The target was a bacterial protein annotated as ADP-ribosylation/crystallin J1, and its designed partner was a minibinder of 84 residues.

Target sequence: MKTVTCYRPLGQKELELVKQSDFKRWPPRLPEQPIFYPVTSEAYAIELTQWNVTDFGKGYVARFEVNKAFMDRFPIKTVGAKRHTEWWVPAEELEALNDNIVGHIDIIREYPQ

Starting binder sequence: MLLDITLLEVDPDAAVLRDEDGREHEVKNGGRVEITNKLGLRFLVAIAAYDPDEPDTVALMVRDKETMESRLAAVRKGELAKIP

Predicted structure:
């Protein structure tokens, strides 16, 4: 089975929810959040989580693998420089994305170090 | 919900943005400004990156204050950017 590697910046509140799921699932989106945005690179996620450090004192980066056939259903958008690419996953697809995570959600960066 | 902005000026130290109401905002490198869209939703905007080899472009970091989610957007001078 082929997978794609996804990254996500997160703050402490979202980390607590991920931890409650034994690092298996992302929490559902708020009503005003119609899209879930995993990013394609660790570097991009590191850039984004710095604002969690600024605003909350801690920022994290997660890495997780998703079944490739599932993830290929969603567009990849470039939203900044060429390296700033992310999937746009509709919020109603998030539970299916969670069911297609292979292994666990890994916290690979914590800031400040 | 979209934030619509136009980049008016940019250099290594600052960017000048125009919002959808025509108000101008100067964002200094290292700083953040708050911009409110026509629906009353508030966003924090900062310079994420500026490449002097691309002098008319800047990458902005945008944080939705209602959700605290952050996004990047590359914007070019004179072009309307619609940030989702």
């Amino acid at each position: 089975m082929k997978t794609v590697t996804c990254y996500r910046p997160l703050g402490q509140k979202e980390l607590e929810l991920v931890k409650q799921s034994d690092f298996k699932r992302w929490p559902p989106r708020l009503p005003e959040q119609p899209i879930f945005y995993p990013v394609t690179s660790e570097a991009y996620a590191i850039e984004l989580t710095q604002w969690n450090v600024t605003d909350f004192g801690k920022g994290y980066v997660a890495r997780f693998e998703v079944n490739k056939a599932f993830m290929d259903r969603f567009p990849i958008k470039t939203v900044g420089a060429k390296r700033h690419t992310e999937w746009w996953v509709p919020a109603e697809e998030l539970e299916a994305l969670n069911d297609n995570i292979v292994g666990h959600i890994d916290i690979i960066r914590e800031y400040p170090q | 919900m979209l934030l619509d902005i136009t980049l008016l000026e940019v250099d290594p130290d600052a960017a000048v943005l125009r919002d959808e109401d025509g108000r101008e905002h100067e964002v200094k490198n290292g700083g953040r400004v708050e911009i409110t869209n026509k629906l009353g939703l508030r966003f924090l905007v900062a310079i994420a990156a500026y490449d002097p080899d691309e002098p008319d472009t800047v990458a902005l970091m945008v944080r939705d204050k209602e959700t605290m989610e952050s996004r990047l957007a590359a914007v070019r001078k004179g072009e309307l950017a619609k940030i989702p």

The site on the target included a helical face bearing Tyr44, Leu48, Trp51, Asn52, Asp55 and Phe56. Loops contributed Arg29, Gln33, Tyr37 and several residues from Val79 to His84, while strands supplied Arg8, Glu86 and Trp88. Each variant was made from the current lead, the best design up to that point, and compared with it. All structures and effects on binding were computed rather than measured.

## Variant 1: p.Arg71Glu

In the starting binder, Arg71 on strand 7 lay against target Tyr37 and formed a salt bridge with Glu86. Reversing its charge was predicted to destabilize the complex severely. The variant could not be placed reliably on the target, plausibly because attraction to Glu86 had become repulsion.

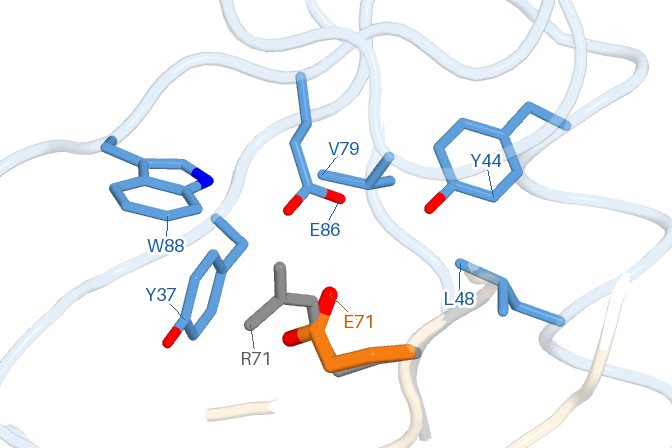
The p.Arg71Glu variant laid onto the earlier design's pose, with the old side chain gray, the new one orange and target residues, including Tyr37 and Glu86, blue. Only one of the repeated predictions is pictured each time, with dashes for its possible hydrogen bonds; only those that persist from model to model count as bonds in the text.

## Variant 2: p.Glu69Ser

On the same strand, binder Glu69 paired with target Arg8 and Arg29 and rested on Tyr37. With serine there, the design was far less likely to bind, by the model. No dependable arrangement emerged; a short, neutral side chain presumably could not hold the two arginines.

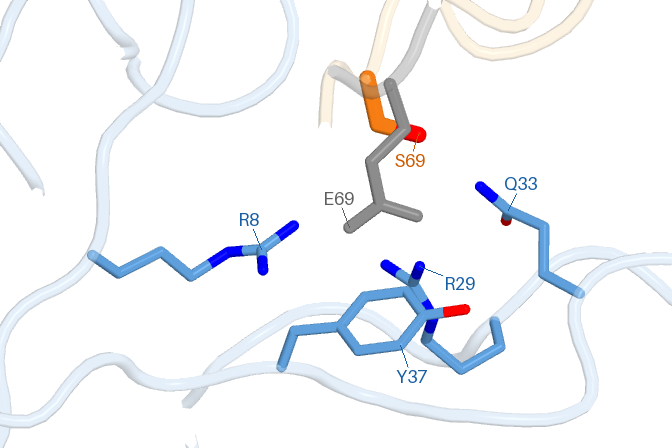
The p.Glu69Ser change beside target Arg8, Arg29, Gln33 and Tyr37.

## Variant 3: p.Thr67Ile

Thr67, in a binder loop, touched target Gln33. Isoleucine left predicted stability about the same and was not kept. It reached target Leu30 as well as Gln33, but the extra nonpolar contact apparently added little.

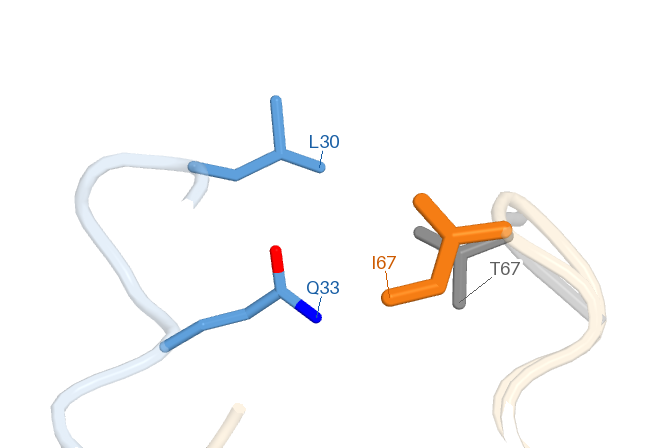
The p.Thr67Ile change near target Leu30 and Gln33, with the old binder laid onto the new pose.

## Variant 4: p.Glu69Ile

A branched hydrocarbon replaced binder Glu69, the partner of target Arg8 and Arg29. The prediction was a much less stable complex, with no trustworthy binding geometry. Nonpolar bulk seemed a poor substitute for negative charge.

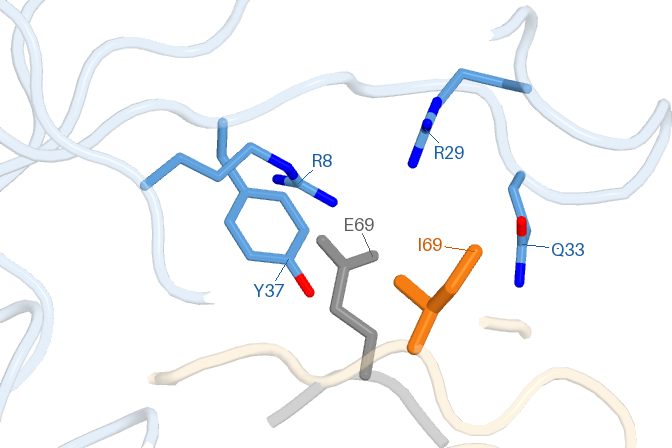
Target Arg8, Arg29, Gln33 and Tyr37 around p.Glu69Ile.

## Variant 5: p.Arg32Thr

Binder loop residue Arg32 leaned on target Trp51 and made a salt bridge with Asp55. The threonine variant was about as likely to bind, by the model, and the current lead stood. Threonine made no lasting target contact. The lost bridge may have been dispensable because binder Arg63 also engaged Asp55 and now packed against it.

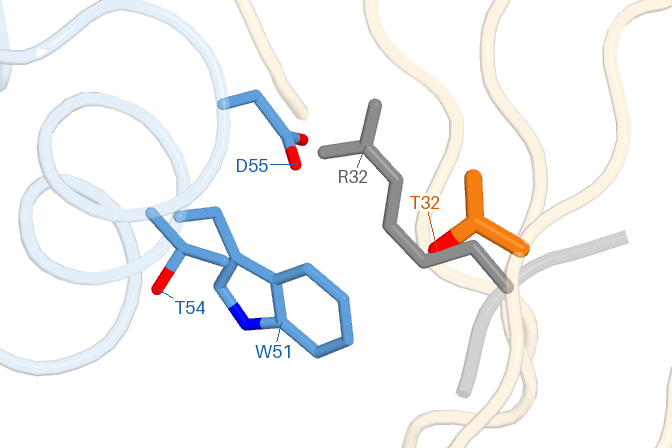
The p.Arg32Thr change with target Trp51, Thr54 and Asp55.

## Variant 6: p.Arg63Lys

Arg63, on binder strand 6, lay against target Trp51, hydrogen-bonded to its backbone and to Asn52, and paired with Asp55. Lysine was predicted to stabilize the complex, and this variant became the current lead. Lys63 kept the salt bridge and packed against Asp55 and Phe56, although a backbone hydrogen bond between binder Ala73 and target Val79 disappeared. The slimmer cation may have fitted this part of the helix better.

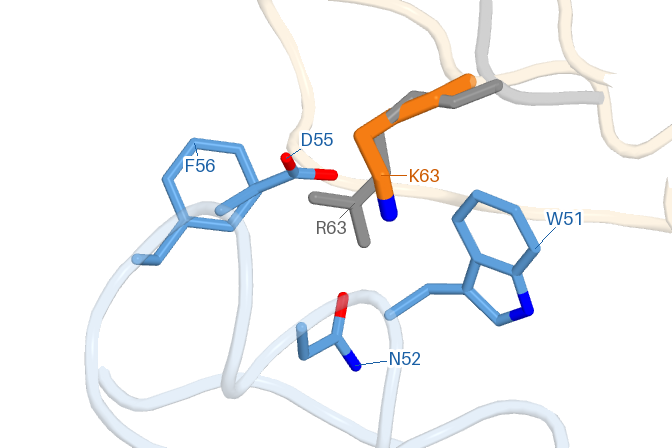
The p.Arg63Lys change beside target Trp51, Asn52, Asp55 and Phe56.

## Variant 7: p.Ala49Glu

Ala49, on binder strand 5, had no consistent contact with the target. Glutamate made the design more likely to bind, by the model, and was carried forward with Lys63. Its longer, acidic side chain formed a salt bridge with target Arg83, the probable source of the gain. Elsewhere, binder Ser70 acquired a hydrogen bond to target Asn52.

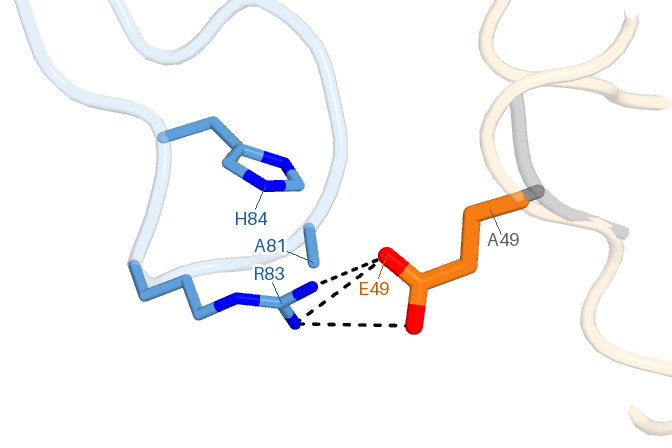
Target Ala81, Arg83 and His84 near p.Ala49Glu.

## Variant 8: p.Lys63Phe

In the current lead, Lys63 combined packing on the target helix with hydrogen bonds to Asn52 and the Trp51 backbone and a salt bridge to Asp55. Phenylalanine was predicted to destabilize the complex. Its ring touched Trp51, Asn52, Asp55 and Phe56 but made none of the polar links, suggesting that packing alone was insufficient here.

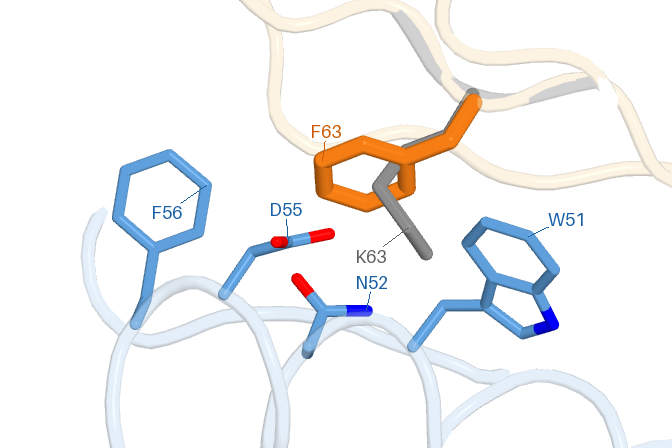
The p.Lys63Phe change with target Trp51, Asn52, Asp55 and Phe56.

## Variant 9: p.Leu44Val

Binder Leu44, on strand 5, rested against target Asp55. Shortening it to valine lowered the modelled likelihood of binding. Although valine generally suits strands, it made no persistent target contact and probably lacked the necessary reach.

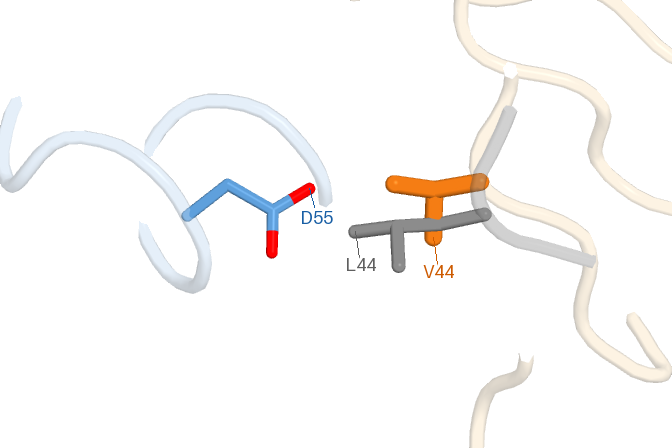
The p.Leu44Val change near target Asp55.

## Variant 10: p.Leu72Ala

Leu72, on binder strand 7, sat among target Tyr44, Leu48, Val79 and His84. Trimming it to alanine was predicted to stabilize the complex, and the change joined the current lead. Ala72 still touched Tyr44 and His84, and its backbone now hydrogen-bonded to Tyr44. Binder Ala59 also met target Gly80, and binder Met61 met target Glu47 and Leu48, so removing bulk may have let the surfaces settle closer.

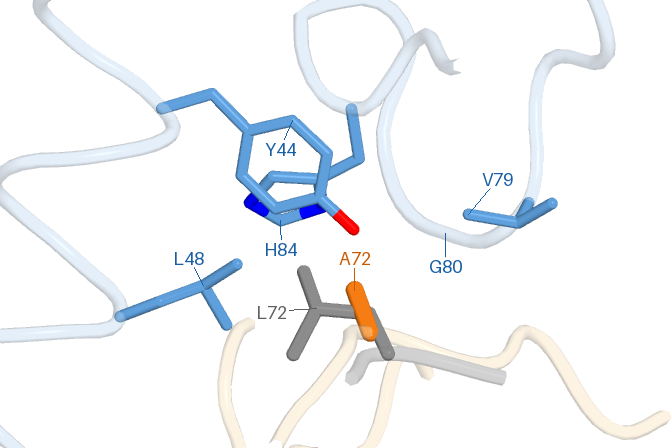
Target Tyr44, Leu48, Val79, Gly80 and His84 around p.Leu72Ala.

## Variant 11: p.Ala72Trp

Tryptophan next replaced binder Ala72, beside target Tyr44 and His84. By the model, this variant was far less likely to bind. The indole also reached target Glu47 and Val79, but the backbone bond to Tyr44 was lost, as was binder Ala59's contact with target Gly80. The large ring probably wedged the surfaces apart.

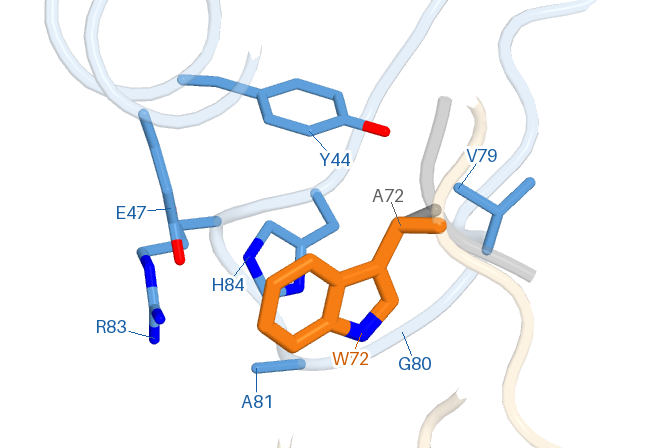
The p.Ala72Trp change amid target residues including Tyr44, Glu47, Val79 and His84.

## Variant 12: p.Ala72Ser

This change added a hydroxyl where binder Ala72 met target Tyr44 and His84. A less stable complex was predicted. Serine preserved those contacts and added a hydrogen bond to His84, while hydrogen bonds from binder Met68 to target Asn52 and from binder Glu69 to target Tyr37 were lost. The new bond may not have repaid these losses and the cost of removing water from the hydroxyl.

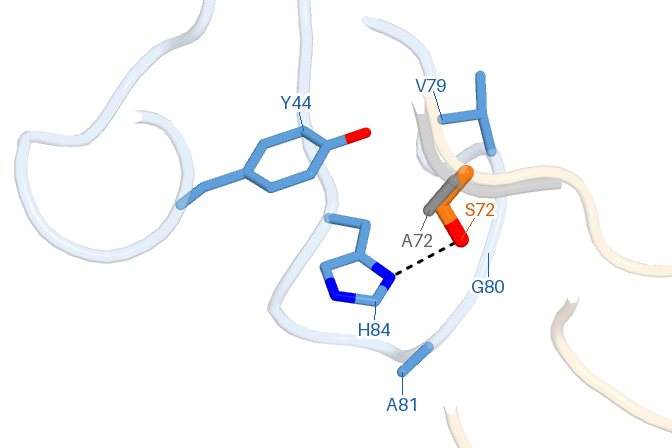
The p.Ala72Ser change with target residues including Tyr44 and His84.

## Variant 13: p.Glu69Ala

By this stage, binder Glu69 hydrogen-bonded to target Gln33 and Tyr37 besides bridging Arg8 and Arg29. Alanine was predicted to destabilize the complex greatly. Its methyl group only grazed Gln33, and loss of the polar network was the likely cause.

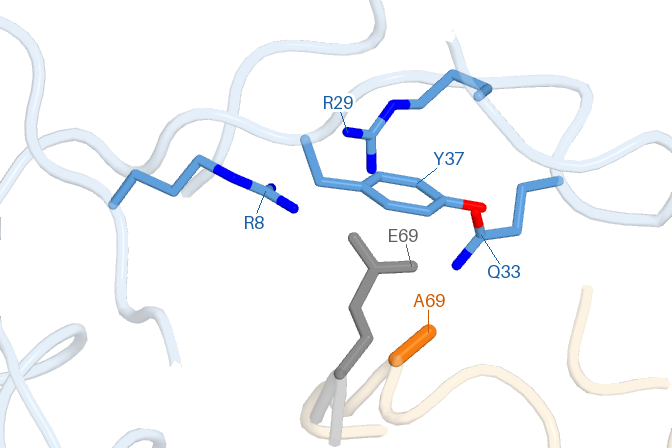
The p.Glu69Ala change beside target Arg8, Arg29, Gln33 and Tyr37.

## Variant 14: p.Glu66Gln

Glu66, in a binder loop, made only glancing contact with target Lys13. Neutralizing it made no clear difference to predicted binding, and the change was not retained. Glutamine found no regular partner, consistent with a peripheral position.

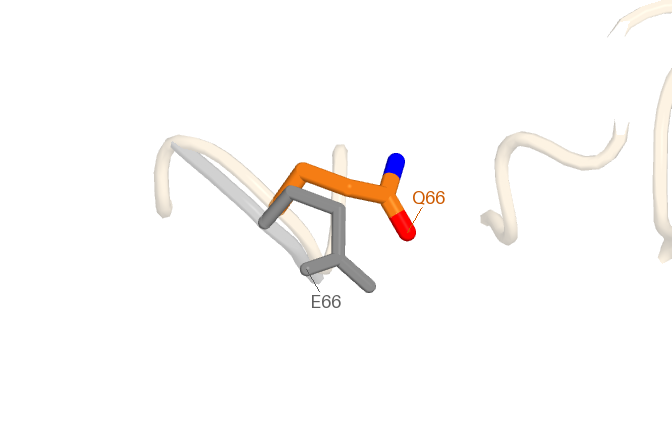
The p.Glu66Gln change, with no target residue close enough to be drawn.

## Variant 15: p.Ser70Gln

Ser70, on binder strand 7, touched target Trp51 and hydrogen-bonded to Asn52. Binding became far less likely with glutamine, according to the model. The longer side chain instead engaged target Leu48 and its backbone, while binder Met1 and Leu2 lost contacts with the target loop bearing Glu32 and Pro34. Accommodating glutamine may have shifted the binder.

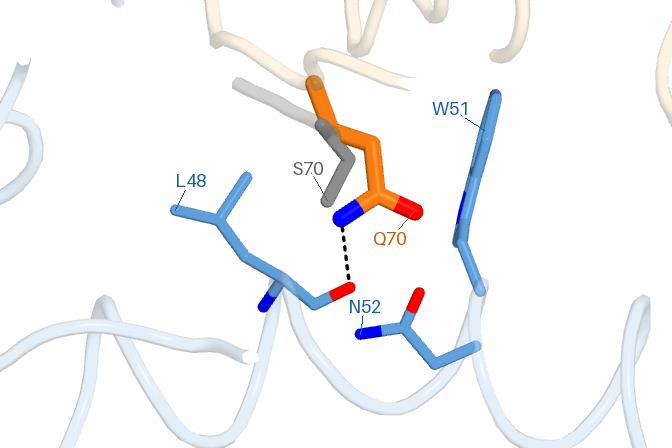
Target Leu48, Trp51 and Asn52 around p.Ser70Gln.

## Variant 16: p.Ala59Leu

Binder Ala59, on strand 6, lay against target Gly80 and Ala81. Leucine was predicted to destabilize the complex sharply. It touched Gly80 and His84, while binder Met1, Leu44 and Met61 each lost a contact. The target loop probably approached too closely to admit a larger side chain.

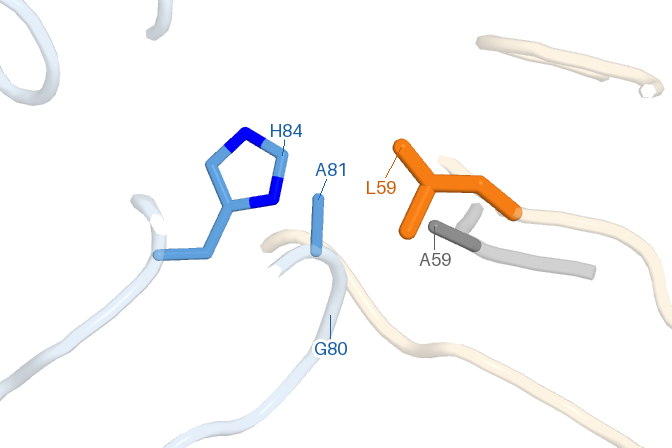
The p.Ala59Leu change near target Gly80, Ala81 and His84.

## Variant 17: p.Glu69Trp

Tryptophan took the place of binder Glu69 among target Arg8, Arg29, Gln33 and Tyr37. The variant was much less likely to bind, by the model. The ring packed against those same residues without salt bridges or hydrogen bonds. As with serine, isoleucine and alanine, the missing carboxylate best explained the result.

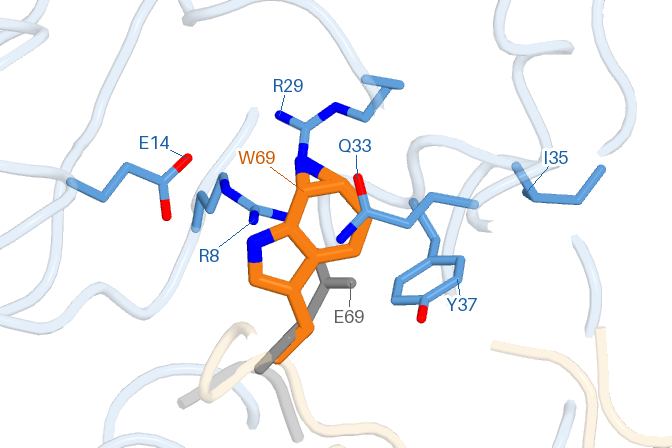
The p.Glu69Trp change amid target residues including Arg8, Arg29, Gln33 and Tyr37.

## The final design and the target's preferences

The best design combined p.Arg63Lys, p.Ala49Glu and p.Leu72Ala. Its interface was confidently predicted, and by the model it was far more likely to bind than the starting binder.

Final binder sequence: MLLDITLLEVDPDAAVLRDEDGREHEVKNGGRVEITNKLGLRFLVAIAEYDPDEPDTVALMVKDKETMESRAAAVRKGELAKIP

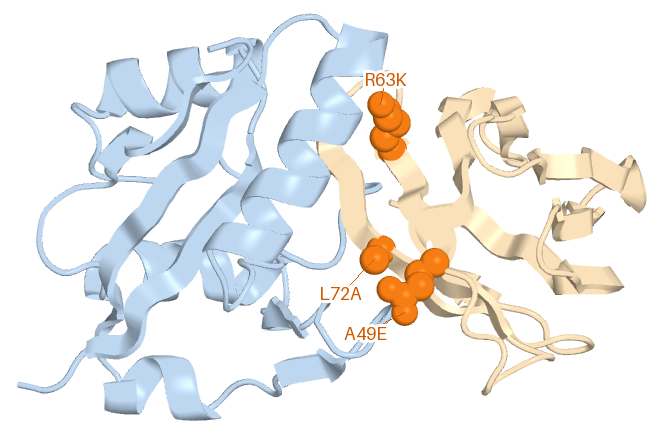
The whole final complex, with the target pale blue, the binder pale orange and side chains that differ from the start as orange spheres.

The predictions favored matched charges above all. Binder Glu69, facing target Arg8 and Arg29, and binder Arg71, facing target Glu86, appeared to anchor the interface. Glutamate at binder position 49 complemented target Arg83, and lysine at 63 suited the area around target Asp55 better than arginine or phenylalanine.

Where the surfaces met closely, the predictions favored small binder residues, namely alanine at 59 and 72 and serine at 70, whereas position 44 benefited from leucine's reach. The changes tried at 32, 66 and 67 mattered little. Those to avoid, by the model, were removing the charge at 63 or 69, reversing it at 71, shortening Leu44, adding a hydroxyl at 72, and adding bulk at 59, 70 or 72.